Scientist: The surface our binder covers is a helix near the N-terminus of the target, an 8-oxo-dGTP diphosphatase from Nitrospirota.

The target is MASKFTSAIVRLFHDPAERRRLQGPIIEVAIAIIVRDGEILVTRRKEGVHLPGLWEFPGGKRDSGETIRACLLREVKEELGATVEIERLFWERSHDYADRTVILHAYFCRLLSGDLMPLASQELKWIRPDSLLSLPFPEANRPLLEKLAKELSRDSLEKKG

The starting binder, a 63-residue minibinder, is MSEKMEADVRHAMRYTLAMLAQGKVSEAKADQARKVLASEAEADGGDPDYVLRLFDRMKRESQ

Co-folded model of the target and the binder:
Amino acid sequence: MASKFTSAIVRLFHDPAERRRLQGPIIEVAIAIIVRDGEILVTRRKEGVHLPGLWEFPGGKRDSGETIRACLLREVKEELGATVEIERLFWERSHDYADRTVILHAYFCRLLSGDLMPLASQELKWIRPDSLLSLPFPEANRPLLEKLAKELSRDSLEKKG
Amino acid sequence: MSEKMEADVRHAMRYTLAMLAQGKVSEAKADQARKVLASEAEADGGDPDYVLRLFDRMKRESQ
Repeated sequence: MASKFTSAIVRLFHDPAERRRLQGPIIEVAIAIIVRDGEILVTRRKEGVHLPGLWEFPGGKRDSGETIRACLLREVKEELGATVEIERLFWERSHDYADRTVILHAYFCRLLSGDLMPLASQELKWIRPDSLLSLPFPEANRPLLEKLAKELSRDSLEKKG
Repeated sequence: MSEKMEADVRHAMRYTLAMLAQGKVSEAKADQARKVLASEAEADGGDPDYVLRLFDRMKRESQ
């Protein structure tokens, strides 16, 4: 359900015909880029689900009434049994589908506590940024992976905090 | 500004900035959206200057 704020922006940006076509929801997805000792945590999708066996980052869809940051923390707890601190927004992009718009928010996170458990995946892996592109991720993730590998393969991983 | 209002405002800002990044709206149109969001928040008791600063910060972070 669109808020008055989103409705106002839609009216500003679109003529009446376009507004009728764009009445579907805007869905926000948060993912966590959890970094430890120069490596990034990735998870592998279970067999028997959509895109089985591909790699991804922990995260999920924002529920009504929660902030995108609260969503991220909830998804990390549900999927890994872990608590993280969000350090900064890294990457944000939208993708238009026929019946909705999806906005992906990728945050750098620091692991605060927890023995990581694959509660929603078949395995967890810590991987160096320069090896990210060697793993099979969904194709839609390619631009994020390229930016992340580039950003973290500079000297940023050698810096404190 | 309430937690719910801020979440709704941020959602609209992300949509605006995504449209701008994709070239679907101009810089001028995005600035107009920025002002509309501030005005709509003010009408409901929000702080319009906070909204303007928040948009500007999010725009910088998206570049």

Colleague: Binder helices 1 and 2 enclose the target's hydrophobic F5, I9, L12 and F13, while binder E40 and D44 pair with target K4. All structures and binding effects here are computed, not measured in a laboratory.

Scientist: Is binding preserved with M5->E?

Colleague: Essentially preserved, by prediction. Glutamate in helix 1 rests against target F5 as methionine does, so this spot seems to tolerate charge. Small contacts appear elsewhere, but binder E40 loses its salt bridge to target K4. We keep methionine.

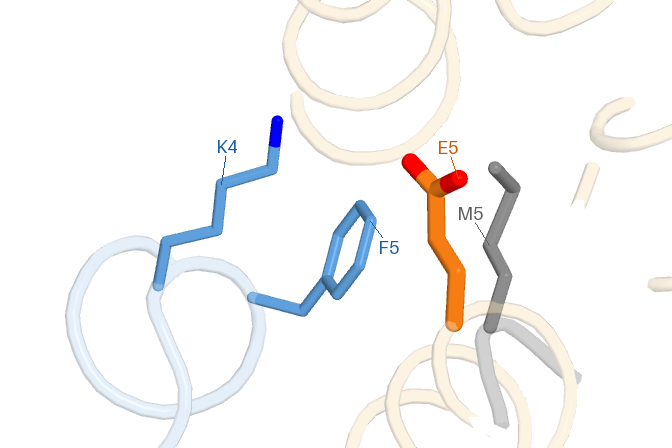
M5->E near target K4 and F5, with the old side chain gray, the new one orange and target residues blue. The close-ups each come from a single predicted structure, whose polar contacts are dashed; the description keeps to bonds found in a majority of the models.

Scientist: Can I order L17->R without worrying about losing binding?

Colleague: Yes, predicted binding improves. Leucine, in helix 1, has no lasting target contact, whereas arginine forms a salt bridge with E92 on a target strand. That probably helps anchor the binder beyond the hydrophobic helix. This becomes the working design.

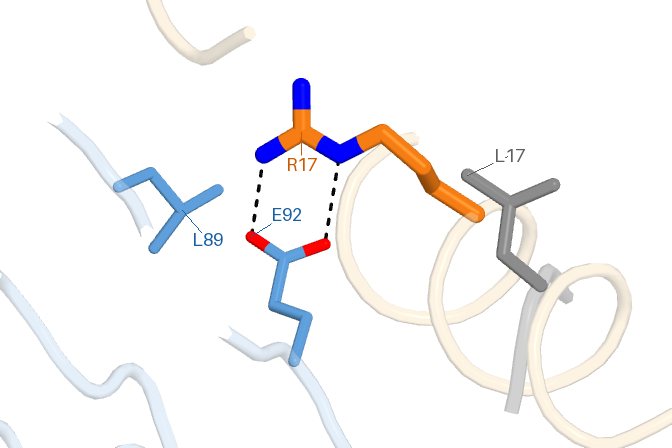
L17->R with target L89 and E92.

Scientist: Does combining M5->T, Q32->Y and S62->K retain, exceed or fall short of its binding?

Colleague: It falls far short in the prediction, with no reliable placement. The original residues, one on each binder helix, touch target F5, L12 and L89 respectively. Threonine may cover too little or tyrosine crowd its neighbor, but the effects are inseparable.

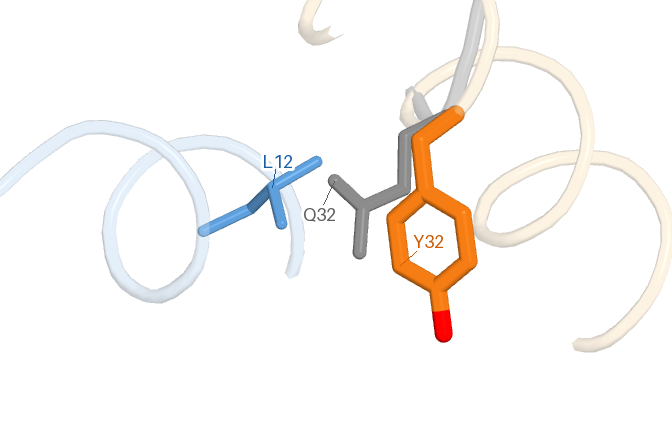
Q32->Y, overlaid on the earlier pose, beside target L12.

Scientist: Your verdict on L37->D: tighter, looser or the same?

Colleague: Much looser, as modelled, with no dependable pose. This helix 2 leucine nestles against target F5 and I9. Aspartate would put an unpaired charge among hydrophobic groups, probably at a high cost.

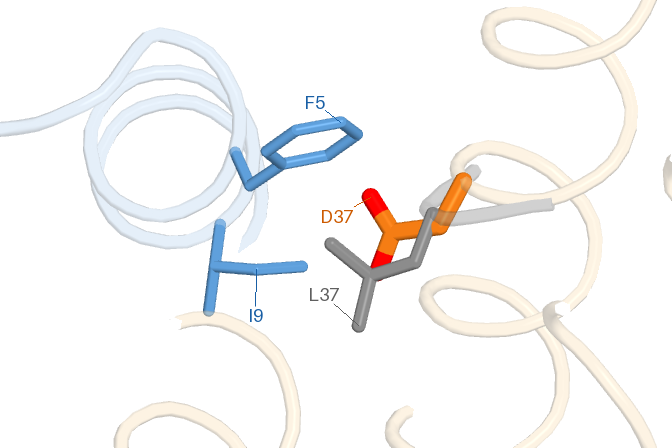
L37->D, overlaid on the earlier pose, with target F5 and I9.

Scientist: Is binding preserved with Y15->F?

Colleague: No, predicted binding is reduced and the placement becomes uncertain. The helix 1 tyrosine lies against target I9, I26, S94 and I103 and hydrogen-bonds to target H14. Phenylalanine keeps the ring, so the missing hydroxyl is the likely problem.

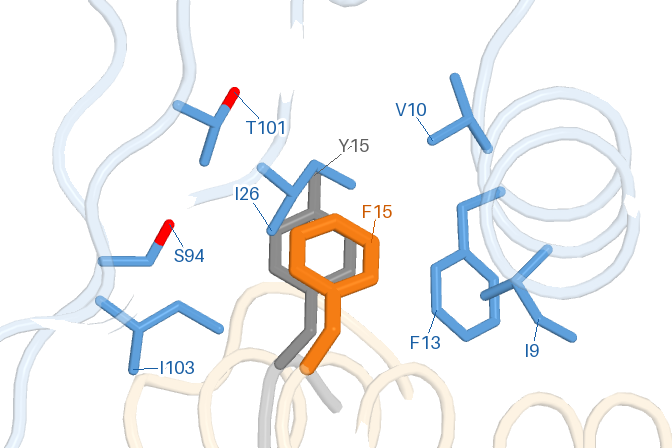
Y15->F among target I9, F13, I26, S94 and I103.

Scientist: Can I safely order Y15->W?

Colleague: No, binding is expected to drop, again without a trustworthy pose. Tryptophan can donate a hydrogen bond, but from a bulkier ring at another angle. The site seems to suit both tyrosine's shape and its hydroxyl, so Y15 stays.

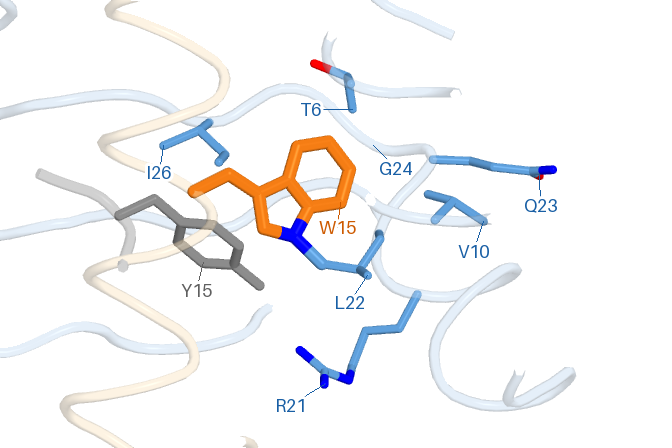
Y15->W near target T6, V10 and I26.

Scientist: How do Q22->S, K29->Q and Q32->M together compare with the working design?

Colleague: They exceed its predicted binding, and all three carry forward. Serine in helix 1 keeps glutamine's hydrogen bond to the target's S94 backbone. In helix 2, Q29 still touches target F13 but leaves L12, which M32 meets with a more hydrophobic side chain than before. Binder K24 also gains a salt bridge to target D96. No single substitution can take the credit.

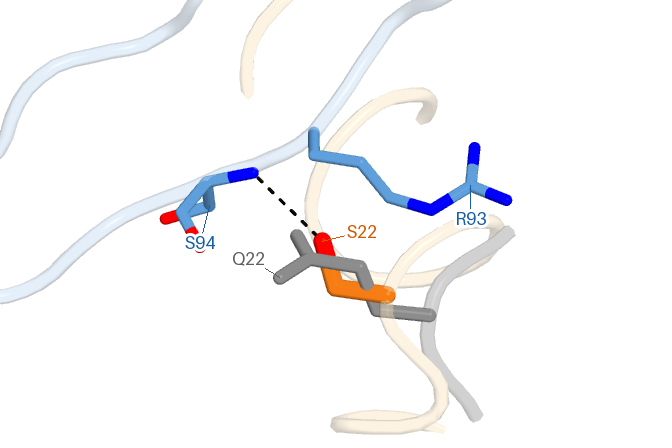
Q22->S beside target R93 and S94.

Scientist: Tighter, looser or the same with A21->S, A28->E and K59->Y?

Colleague: Much tighter, by prediction, making this the working design. In helix 1, alanine bonds through its backbone to target R93, while serine hydrogen-bonds to the target's E92 backbone. Binder H11 gains a hydrogen bond to target T6. Positions 28 and 59, in helices 2 and 3, make no consistent target contact before or after, though they could help indirectly, so serine's share is unknown.

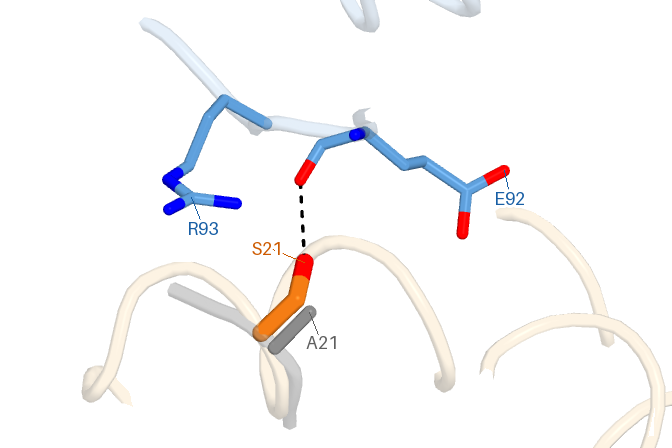
A21->S with target E92 and R93.

Scientist: Does binding survive D8->Q, S21->Q and E61->G?

Colleague: Predicted binding is greatly reduced. Q8 in helix 1 keeps aspartate's contacts with target S3 and F5. Q21 bonds to target R93 instead of the E92 backbone, and binder H11 loses its bond to target T6. Glycine gives up a glancing contact with target L89 and may loosen helix 3. Any of these could contribute.

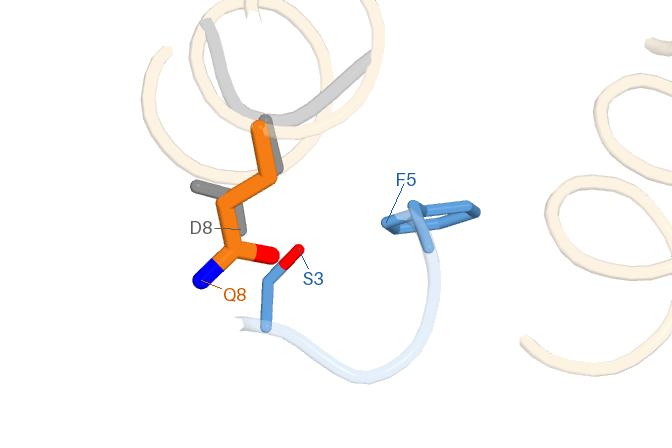
D8->Q beside target S3 and F5.

Scientist: Could I order K24->E without losing binding?

Colleague: No, expect a large drop, with no credible pose. This loop lysine hydrogen-bonds to the target's S94 backbone and pairs with target D96. Glutamate would presumably turn that attraction into repulsion.

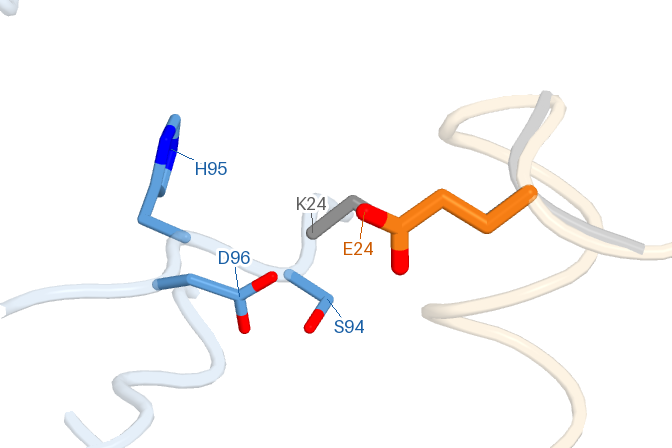
K24->E, overlaid on the earlier pose, near target S94, H95 and D96.

Scientist: Where does R17->L stand against the working design?

Colleague: Far short of it in predicted binding, and the pose becomes unreliable. Leucine cannot replace arginine's salt bridge to target E92. Taken with the earlier forward substitution, this suggests the pairing is an important anchor.

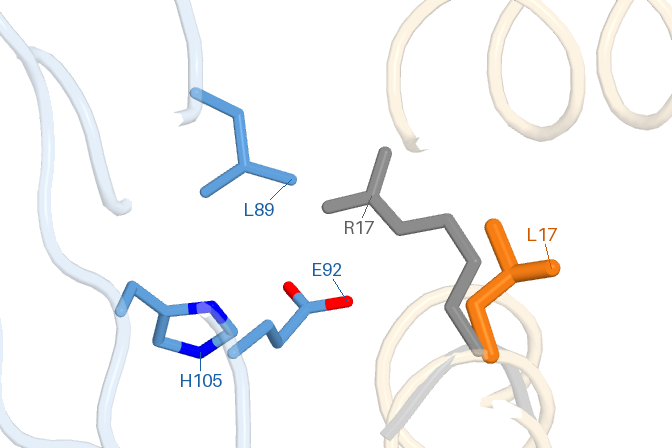
R17->L, overlaid on the earlier pose, with target L89, E92 and H105.

Scientist: What's the verdict on M5->R, T16->Y and S22->A?

Colleague: Much looser, as computed, with no settled placement. In helix 1, M5 touches target F5, T16 touches target F13, and S22 bonds to the target's S94 backbone. Tyrosine may be too bulky and alanine lacks a hydroxyl, but neither is separated from the arginine's effect.

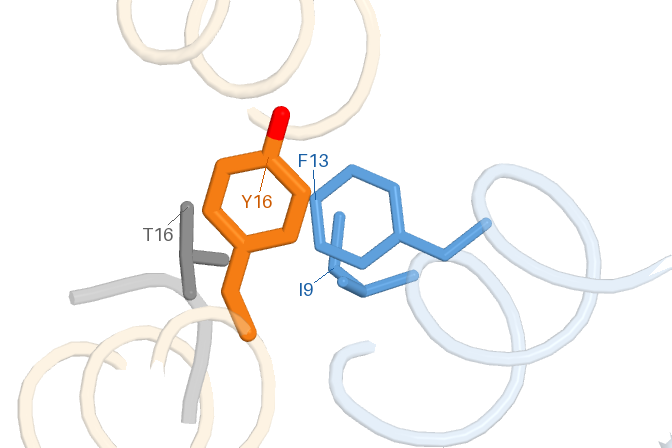
T16->Y, overlaid on the earlier pose, near target I9 and F13.

Scientist: Is binding preserved with M13->I?

Colleague: Preserved and improved, in the prediction, so isoleucine joins the working design. Neither residue at this helix 1 position holds a target contact. Elsewhere, binder K24 adds a hydrogen bond to target S94 and binder V36 meets target I9. The effect may be indirect, perhaps through the binder's own packing.

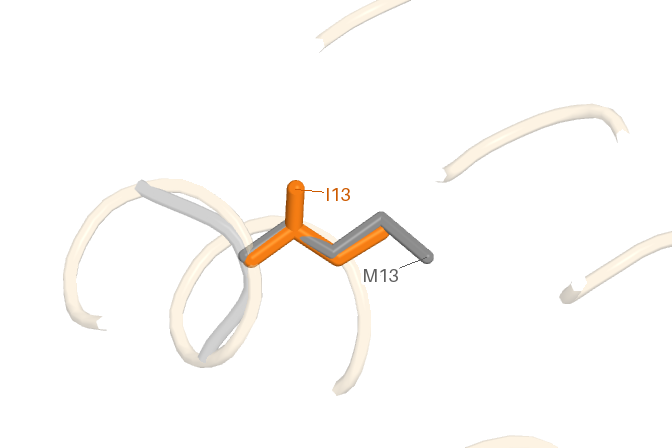
M13->I, with no target residue close enough to draw.

Scientist: Can I order D8->T, M32->A and E40->I together without worry?

Colleague: No, predicted binding drops sharply, leaving no convincing pose. D8 touches target S3 and F5, M32 covers target L12, and E40 in helix 2 pairs with target K4. Less hydrophobic cover and a missing salt bridge are plausible causes, though neither is isolated.

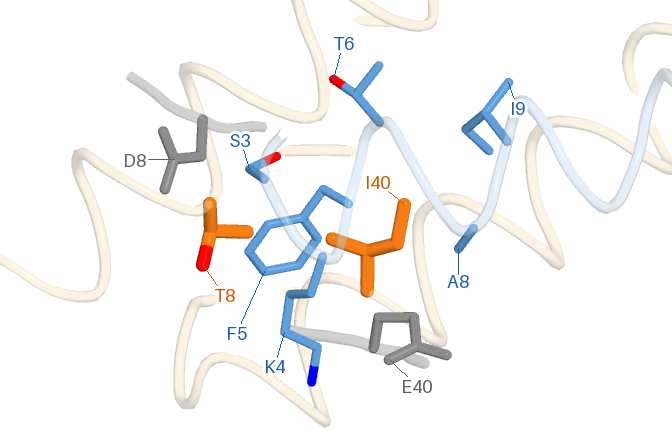
E40->I and D8->T, overlaid on the earlier pose, around target S3, K4 and F5.

Scientist: Does A12->Y retain, exceed or fall short of the working design's binding?

Colleague: It falls far short, as modelled. Tyrosine keeps this helix 1 alanine's contacts with target F5 and T6, reaches I9 and hydrogen-bonds to T6. But binder H11 loses its hold on T6, and binder D8 leaves target S3. The large ring probably disturbs a close fit, outweighing what it adds.

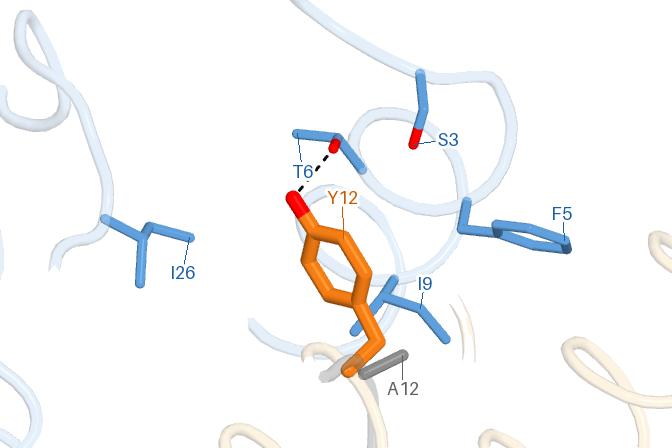
A12->Y among target S3, F5, T6 and I9.

Scientist: And the verdict on H11->Y, R14->M and D44->I?

Colleague: Much looser by prediction, with no reliable pose. In helix 1, H11 hydrogen-bonds to target T6, and R14 pairs with target E28 despite the like charge of target R62 nearby. D44 in helix 2 pairs with target K4. The replacements can form neither salt bridge, which may matter, but I can't apportion the loss.

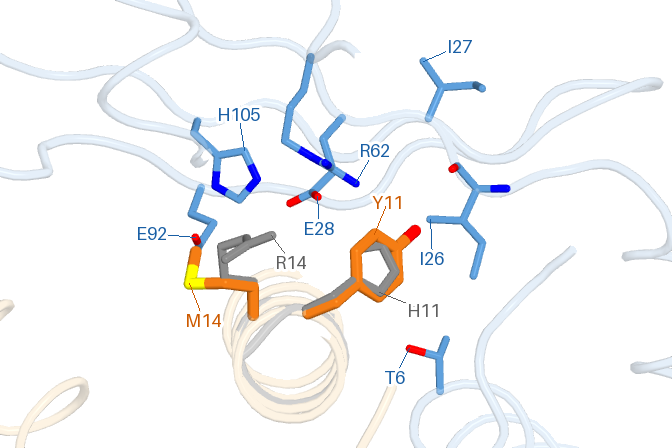
H11->Y and R14->M, overlaid on the earlier pose, near target T6, E28 and R62.

Scientist: Is binding preserved with S21->P, M32->A and E40->R?

Colleague: No, predicted binding is far weaker and the placement uncertain. Proline may distort helix 1 where serine bonds to target E92 and R93. Alanine offers target L12 less surface than methionine, and arginine would face target K4 with like charge instead of a salt bridge. Their separate costs are unknown.

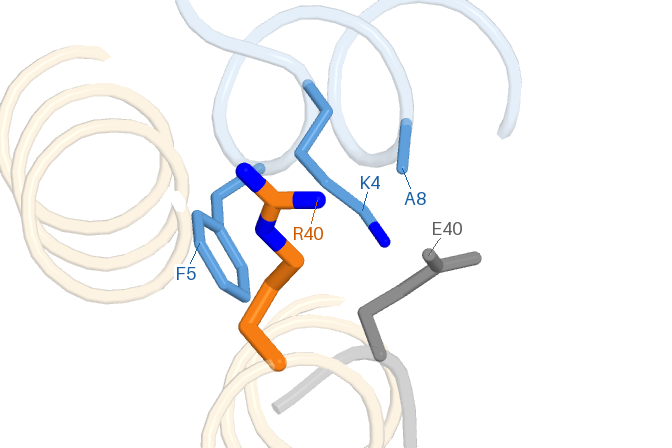
E40->R, overlaid on the earlier pose, near target K4, F5 and A8.

Scientist: Which design comes out best overall?

Colleague: The one carrying M13->I, L17->R, A21->S, Q22->S, A28->E, K29->Q, Q32->M and K59->Y. Its predicted binding is far better than the starting binder's, with a confidently modelled interface.

Its sequence is MSEKMEADVRHAIRYTRAMLSSGKVSEEQADMARKVLASEAEADGGDPDYVLRLFDRMYRESQ

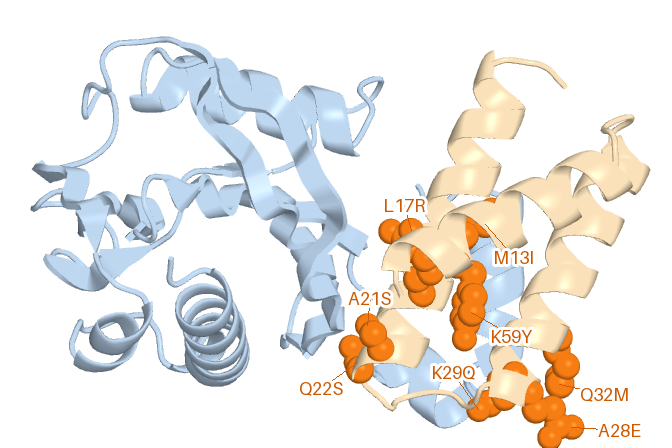
The final complex, with the target pale blue, the binder pale orange and the changed side chains as orange spheres.

Scientist: So what does this target want from a binder?

Colleague: The predictions favor hydrophobic cover for its helix, with binder L37 against target F5 and I9, a small residue at binder position 12, and tyrosine at 15 bonding to target H14. Along its strands they favor positive side chains, binder R17 for target E92 and binder K24 for target D96.

Support is less direct for binder S21 and S22 bonding to the strand backbone, M32 over target L12, R14 facing target E28, and acidic E40 and D44 beside target K4, since these only change in groups. Isoleucine at binder position 13 appears to help without touching the target.

The predictions disfavor aspartate at binder position 37, a bulky ring at 12, other aromatics at 15, and removing or reversing the positive charges that face the target's acidic residues.